Side-chain replacements in a nanobody against a bacterial thioesterase domain-containing protein

The target is a bacterial thioesterase domain-containing protein, with the sequence: MSIIELLGLKTTLISAEKTIVSVSVSDKLMQPYGIVHGGVNALLAETAASLGAKATLPPEYIPVGVDIQTHHLKAVSAGHLIATAEPINIGHSIQVWSVTIHEQTANIVTSFSTVTIKCQKNNK

The starting binder is a nanobody, numbered sequentially along its chain: QLQLVESGGGLVQAGGSMRLSCAASRNIDNYIMGWHRQAPGKQRELVAKIVLDTTKYADSVKGRFTISRDNTKNTVYLQMNSLKVEDTAVYYCAAASLFSPGSYWGQGTQVTVSS

Modelled complex:
């Protein structure tokens, strides 16, 4: 079972211009003090950026995460987290994506990330 | 392993229509599905691709070709209308996994457009 399935990540849009990944806040996302673990923000951001990058690539190329910078802006204890990835730069071998996460009900931004993706041919 | 088998190709007069089918050996929900073509002496090129409800087309086929998928039948279609002689090519179905590195190609089906 992948971490995508285990945590219940859902993808509602995949394109070279915009990719949207969401997750319902549940106990499996929590750190011990009843708020969503900050690492969930990075996981959502990496996933959304990688799917967006995949949408830009020929079938034999895979996106590989190189770097991620994540800002945790607001604590979240309930609701739904919506990660929206948009390209900053689509190069031949390196892509940079911005990812904004908001909580759906309040429609407030809770996290922001930049994600650097290396695009490499899958040799196998 | 995902296997792809194309069908529906053949000979058609210019201005005509044809529908290609690509049968996948298992569920295609987590794949970017696409059609590529290769004309004699040319490089293989993207024709159309689809993931979820999002489609993308090569400029040369926009407005004439439509890609669609039926996940319950594990099948992808390419509806080709207003065919031109320059659409003559071998058409390949392709699949790229969203969540793993796998990519897969069919054996191709010939489309020949006569004037």
């Amino acid at each position: 079972m992948s971490i995508i399935e285990l945590l219940g990540l859902k993808t509602t849009l995949i394109s070279a211009e915009k990719t949207i990944v969401s997750v319902s806040v549940s106990d499996k996302l929590m750190q011990p003090y009843g708020i969503v673990h900050g690492g969930v923000n990075a996981l959502l951001a990496e996933t959304a950026a990688s799917l967006g990058a995949k949408a830009t690539l020929p079938p034999e190329y895979i996106p590989v995460g190189v770097d991620i910078q994540t800002h945790h802006l607001k604590a979240v204890s309930a609701g739904h987290l919506i990660a929206t990835a948009e390209p900053i730069n689509i190069g031949h071998s390196i892509q940079v994506w911005s990812v904004t996460i908001h909580e759906q009900t309040a429609n407030i931004v809770t996290s922001f990330s930049t994600v650097t993706i290396k695009c490499q041919k899958n040799n196998k | 392993q995902l296997q792809l088998v194309e069908s529906g190709g053949g000979l058609v007069q210019a201005g005509g229509s044809m529908r290609l089918s690509c049968a996948a050996s298992r569920n295609i929900d987590n794949y970017i599905m696409g059609w590529h073509r290769q004309a004699p002496g040319k490089q293989r090129e993207l024709v159309a691709k689809i993931v979820l409800d999002t489609t993308k087309y090569a400029d040369s086929v926009k407005g004439r070709f439509t890609i669609s998928r039926d996940n319950t039948k594990n099948t992808v279609y390419l509806q080709m209308n207003s065919l031109k002689v320059e659409d003559t090519a071998v058409y390949y179905c392709a699949a790229a996994s969203l969540f793993s590195p796998g990519s897969y190609w069919g054996q191709g089906t010939q489309v020949t457009v006569s004037s």

All structures, and the effect of every replacement, are computed predictions rather than measurements.

The first step is I32D. In the starting design, which serves as the reference until a variant improves on it, Ile32 of the binder's CDR1 loop rests against the target's Lys54. The replacement is predicted to destabilize the complex greatly, and no reliable binding arrangement emerges. Although aspartate could pair with a lysine's charge, the isoleucine probably lies along the hydrocarbon part of that side chain, where a carboxylate is a poor substitute.

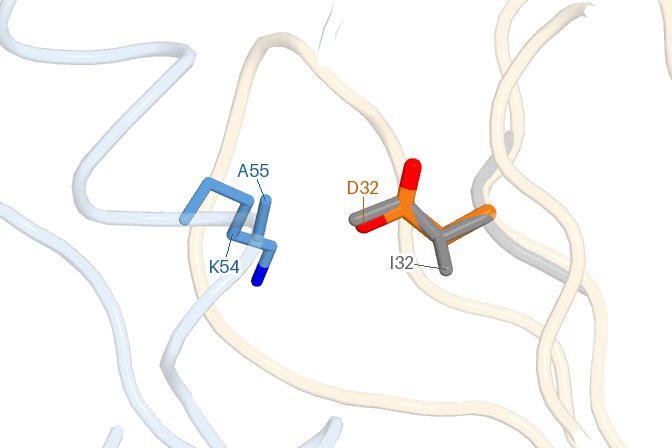
I32D overlaid on the reference pose, with the old side chain in gray, the new one in orange, and target residues Lys54 and Ala55 in blue. Only one of the repeated predictions is pictured each time, with dashes for its possible hydrogen bonds; the text goes by what most predictions agree on, which may be fewer bonds.

The next step, I32Y, puts an aromatic ring in place of the same isoleucine beside target Lys54. This variant is expected to bind far more weakly than the reference. Its position on the target is uncertain, but a reasonable inference is that the site suits a compact aliphatic group better than a long, flat ring.

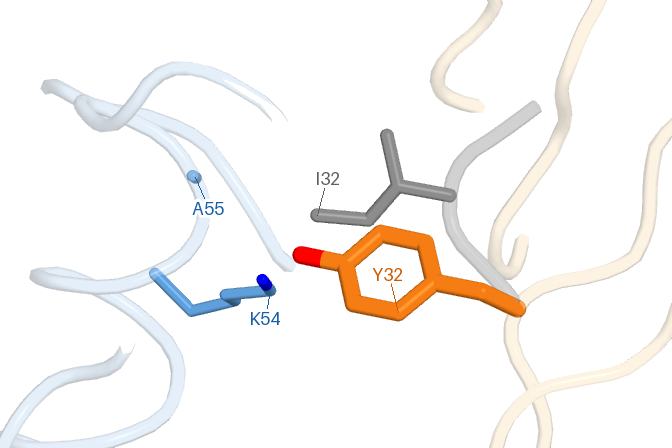
I32Y, shown with target residues Lys54 and Ala55.

In CDR3, P101L replaces a proline that lies against target Ile62 and forms a backbone hydrogen bond to target Asn122. The prediction points to a large loss of affinity, with no dependable pose. Leucine is also nonpolar, so what goes missing may be proline's restraint on the backbone, which could hold the loop in position for both contacts.

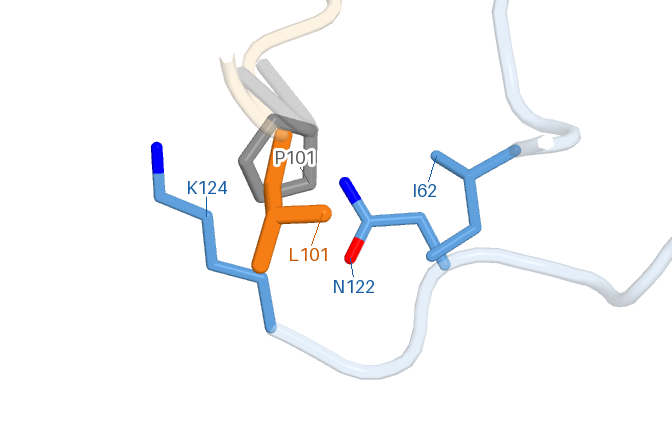
P101L, shown with target residues Ile62, Asn122 and Lys124.

F99R changes the CDR3 phenylalanine that contacts the target's Ile4 and Leu51. The computed outcome is a much less stable complex, in which the binder cannot be placed with confidence. Both target side chains are hydrocarbons, and they probably offer nothing to repay the cost of stripping water from arginine's charged tip.

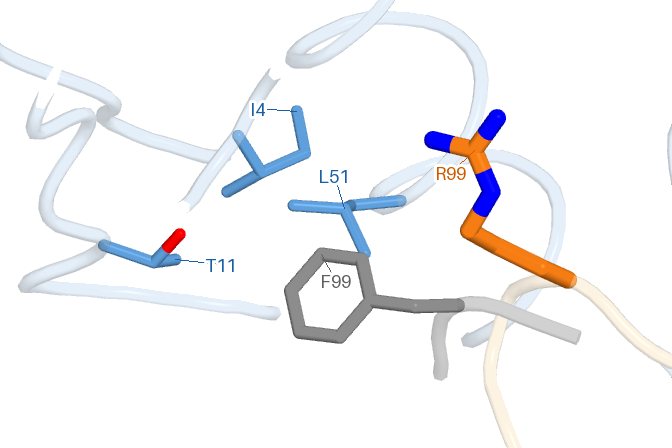
F99R overlaid on the reference pose, with target residues Ile4, Thr11 and Leu51.

A95V enlarges an alanine at the base of CDR3 that has no consistent contact with the target. Modelled binding is far weaker than that of the reference, and the pose is unresolved. The contacts do not explain this result, although valine's extra bulk might disturb the way the loop sits on the nanobody's own framework.

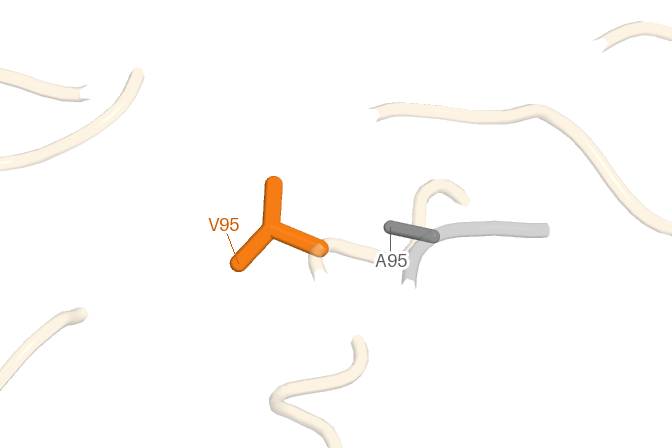
A95V, with no target residue near enough to be drawn.

S103R puts a long, positive side chain in place of a CDR3 serine that touches target Pro59. A large drop in affinity is predicted, and no clear binding mode remains. Either the charge or the reach of arginine may be unsuitable next to the nonpolar proline ring.

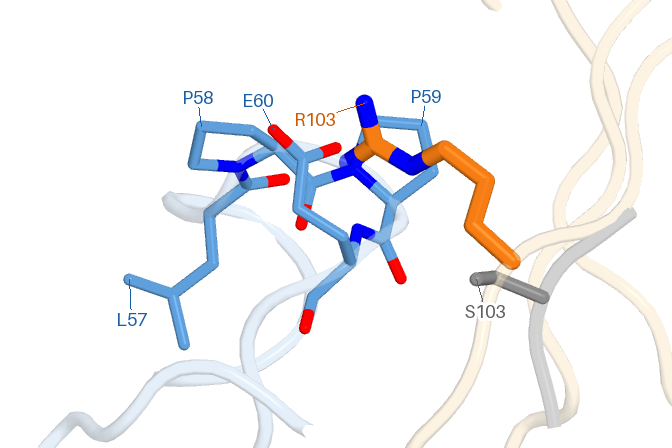
S103R overlaid on the reference pose, with target residues Leu57, Pro58, Pro59 and Glu60.

In CDR2, L52V shortens a leucine that lies across a target strand, touching Thr11, Thr12, Leu13 and Ile14. The replacement strongly destabilizes the modelled complex and leaves its geometry in doubt. Valine branches closer to the backbone and probably cannot cover the same stretch of strand. A replacement that preserves hydrophobicity need not preserve fit.

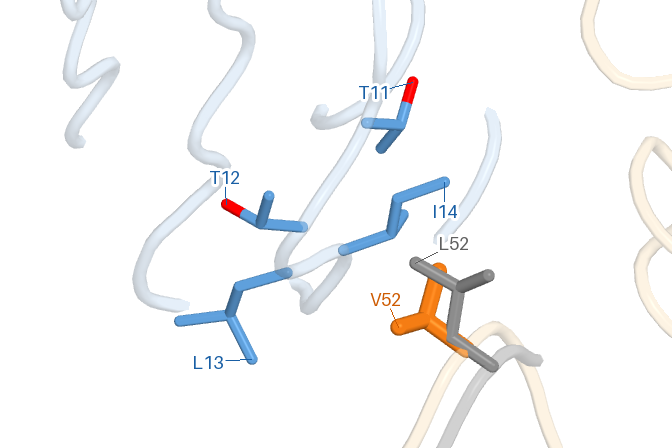
L52V, shown with target residues Thr11, Thr12, Leu13 and Ile14.

D29E adds a methylene group to a CDR1 aspartate that makes no lasting contact with the target. This variant is predicted to bind more strongly than the reference. Glu29 makes no lasting contact either, so the interface offers no direct explanation, and an effect on the shape of CDR1 is only a possibility. The variant becomes the reference, and Glu29 is carried forward.

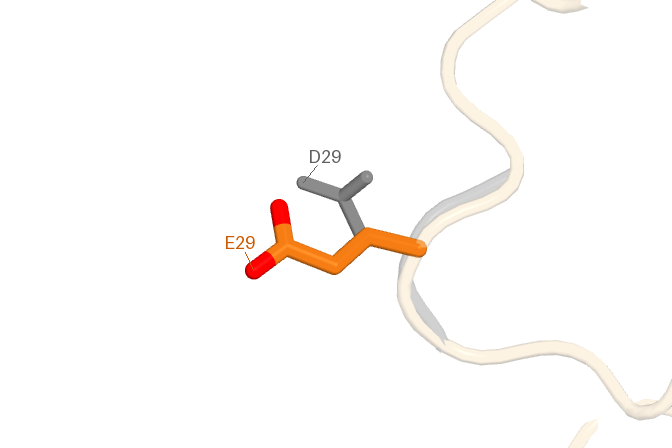
D29E, with no target residue within drawing range.

I32W places tryptophan at the CDR1 position where isoleucine meets target Lys54. The calculation signals a large loss of affinity and yields no trustworthy pose. Aspartate, tyrosine and tryptophan all fare badly here, which suggests that the position needs both nonpolar character and moderate size.

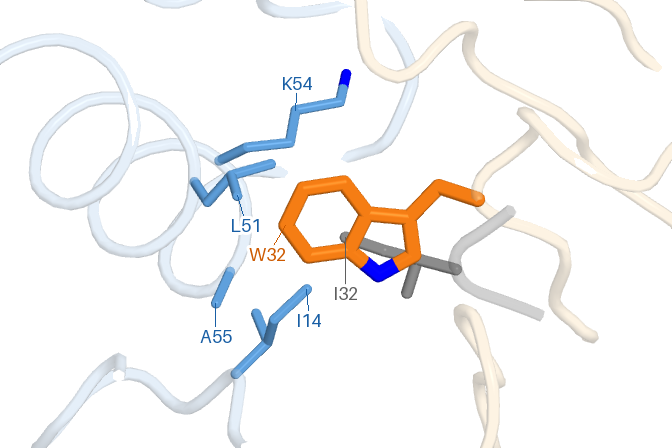
I32W, shown with target residues Ile14, Leu51, Lys54 and Ala55.

G102D gives an acidic side chain to a CDR3 glycine that only grazes target Asn122. The predicted effect is to stabilize the complex. Asp102 has the same marginal contact, so no new interaction accounts for the gain. Aspartate is less flexible than glycine and may help the loop settle into a suitable shape. The reference now carries D29E+G102D.

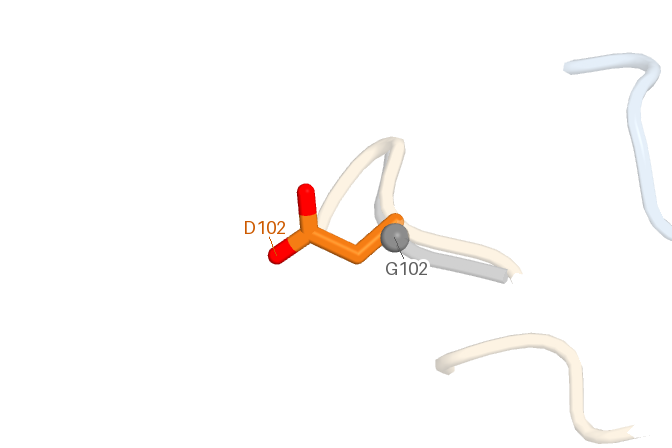
G102D, with no target residue near enough to be drawn.

D102P then exchanges this aspartate, at the fringe of target Asn122, for proline. The variant is expected to bind far more weakly than the reference, and it has no well-defined position on the target. If reduced flexibility helps here, the kind of restraint evidently matters: proline removes the backbone NH and may force an unsuitable turn next to the binder's Pro101. Asp102 stays.

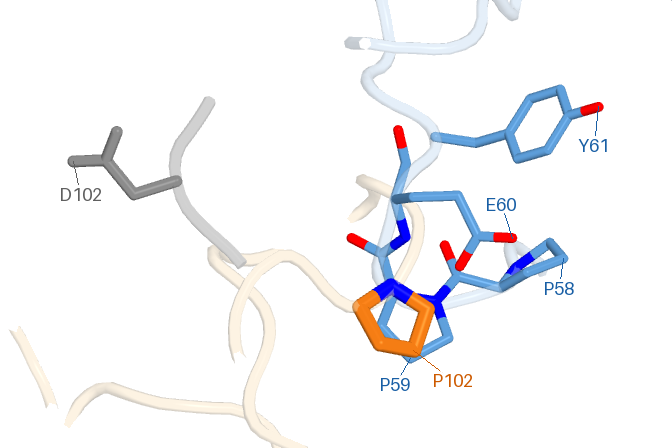
D102P overlaid on the reference pose, with target residues Pro58, Pro59, Glu60 and Tyr61.

S97D alters a CDR3 serine that makes only glancing contact with target Lys54. The prediction indicates little or no change in affinity. Asp97 remains just at the edge of the lysine, so the opposite charges apparently form no useful salt bridge. The reference keeps Ser97.

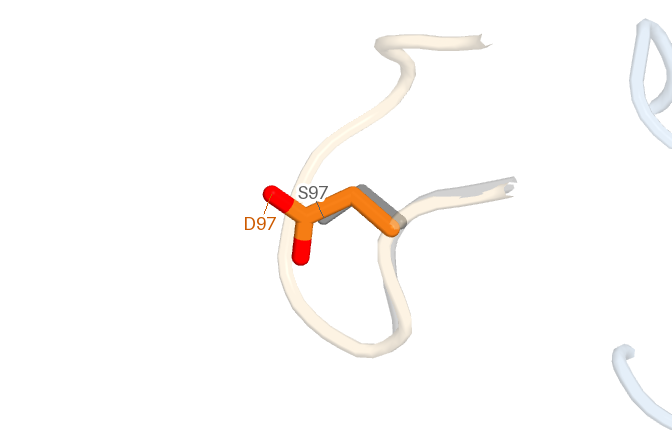
S97D, with no target residue close enough to appear.

S103D introduces a negative charge where the binder's serine lies against target Pro59. The computed complex is greatly destabilized, with no reliable arrangement of the partners. Since short, negative aspartate fares as poorly as long, positive arginine, the likelier problem is a full charge of either sign beside the proline. For aspartate, repulsion from the nearby target Glu60 may add to the cost.

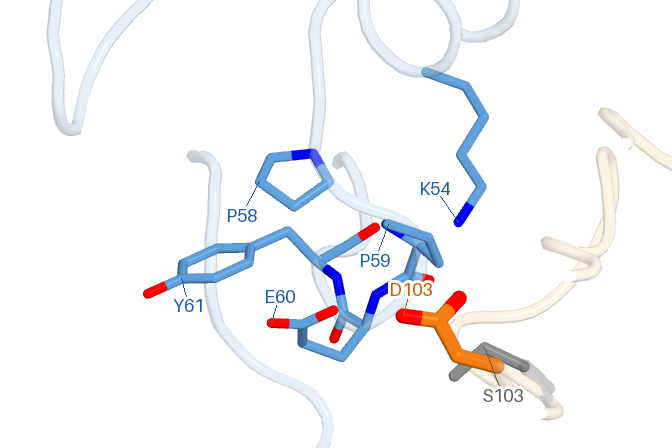
S103D overlaid on the reference pose, with target residues Lys54, Pro58, Pro59, Glu60 and Tyr61.

In CDR2, K49Y replaces a lysine that is hydrogen bonded to the backbone of target Ala55. This binder is predicted to bind about as strongly as the reference. Tyr49 also bonds to that backbone, presumably with its hydroxyl standing in for the lysine's amino group, so the positive charge seems dispensable. With no gain to carry forward, Lys49 is retained.

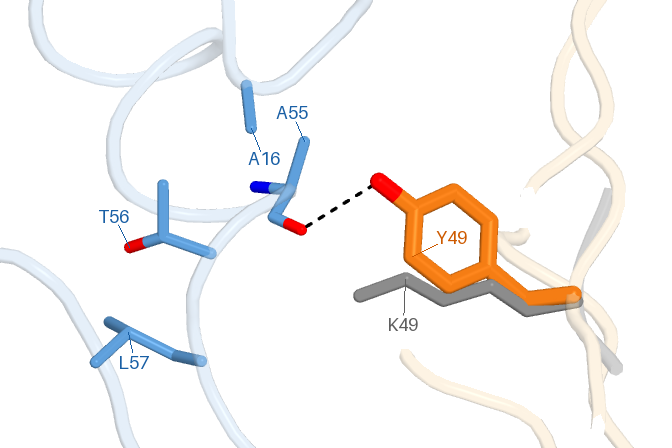
K49Y, shown with target residues Ala16, Ala55, Thr56 and Leu57.

S97Y puts tyrosine in place of the CDR3 serine that brushes target Lys54. Here the prediction indicates a large fall in affinity. Tyr97 still only brushes the lysine, so the contacts leave the loss unexplained. Because serine and aspartate are both accepted, the ring may be too bulky for this part of the loop.

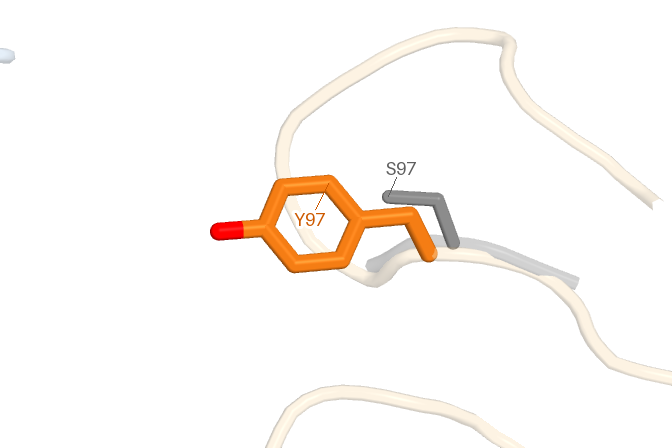
S97Y, with no target residue within drawing range.

S103H brings an imidazole ring to the CDR3 position where serine contacts target Pro59. The modelled stability of the complex is essentially unchanged. His103 keeps the proline contact and also reaches target Glu60, without evident benefit. Histidine is larger than serine but mostly neutral, which supports the inference that charge matters more than size here. Ser103 remains in the reference.

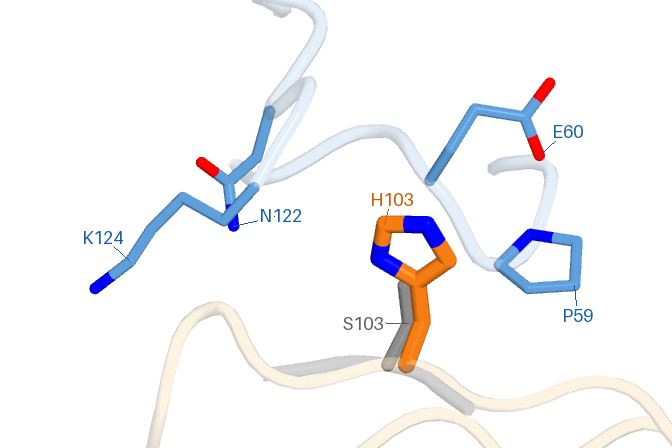
S103H, shown with target residues Pro59, Glu60, Asn122 and Lys124.

L98N substitutes an amide for the CDR3 leucine that touches both Ile14 on a target strand and Leu51 on a target helix. Predicted binding is far weaker than for the reference, and no convincing pose is found. Asparagine resembles leucine in outline, but its polar end probably finds no hydrogen bond partner between these two hydrocarbon side chains.

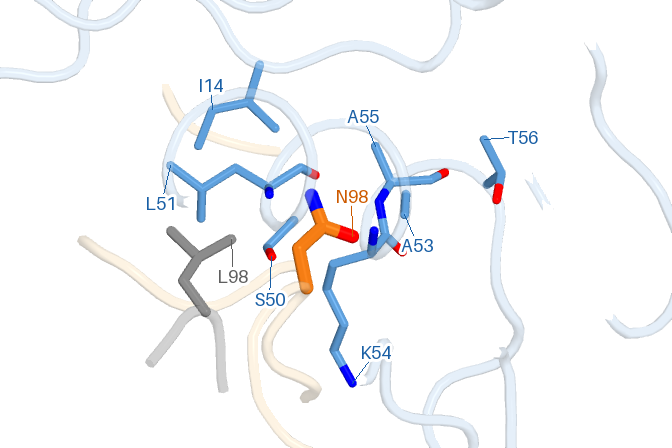
L98N overlaid on the reference pose, with target residues including Ile14, Leu51, Lys54 and Ala55.

The best design in the series is the reference carrying D29E+G102D, with the sequence: QLQLVESGGGLVQAGGSMRLSCAASRNIENYIMGWHRQAPGKQRELVAKIVLDTTKYADSVKGRFTISRDNTKNTVYLQMNSLKVEDTAVYYCAAASLFSPDSYWGQGTQVTVSS

Its predicted binding is far better than that of the starting design, although the modelled interface is only moderately certain. The contacts change little: the binder's Phe99 keeps target Leu51 but no longer touches Ile4, and the binder's Pro101 now rests against target Asn122 as well as hydrogen bonding to it.

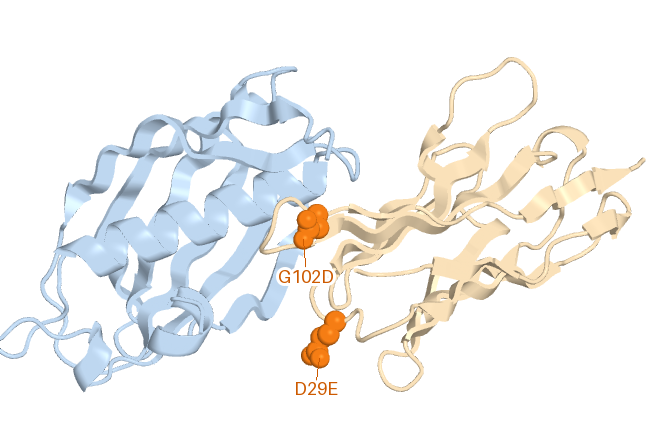
The whole final complex, with the target in pale blue, the binder in pale orange, and the binder's Glu29 and Asp102 side chains as orange spheres.

Against this target, the predictions favor closely fitted nonpolar side chains from all three binding loops. Leu52 covers the target strand from Thr11 to Ile14, Leu98 bridges target Ile14 and Leu51, and Phe99 also meets target Leu51. Ile32 supplies a compact aliphatic partner for target Lys54, while Pro101 engages target Ile62 and Asn122. The binder's Val51 touches target Ile14, and its His36, Ala96 and Trp105 gather around target Pro59, but no replacement tests these positions.

Elsewhere in the binder, the predictions favor a hydrogen bond donor at position 49, either lysine or tyrosine, for the backbone of target Ala55. They accept serine or histidine at 103 and serine or aspartate at 97, and they prefer glutamate at 29 and aspartate at 102 for reasons the contacts do not reveal. They argue against charged or polar groups at 32, 98 and 99, a charge of either sign at 103, aromatic bulk at 32 and 97, a shorter side chain at 52 and a larger one at 95. They also favor keeping proline at 101 while avoiding it at 102.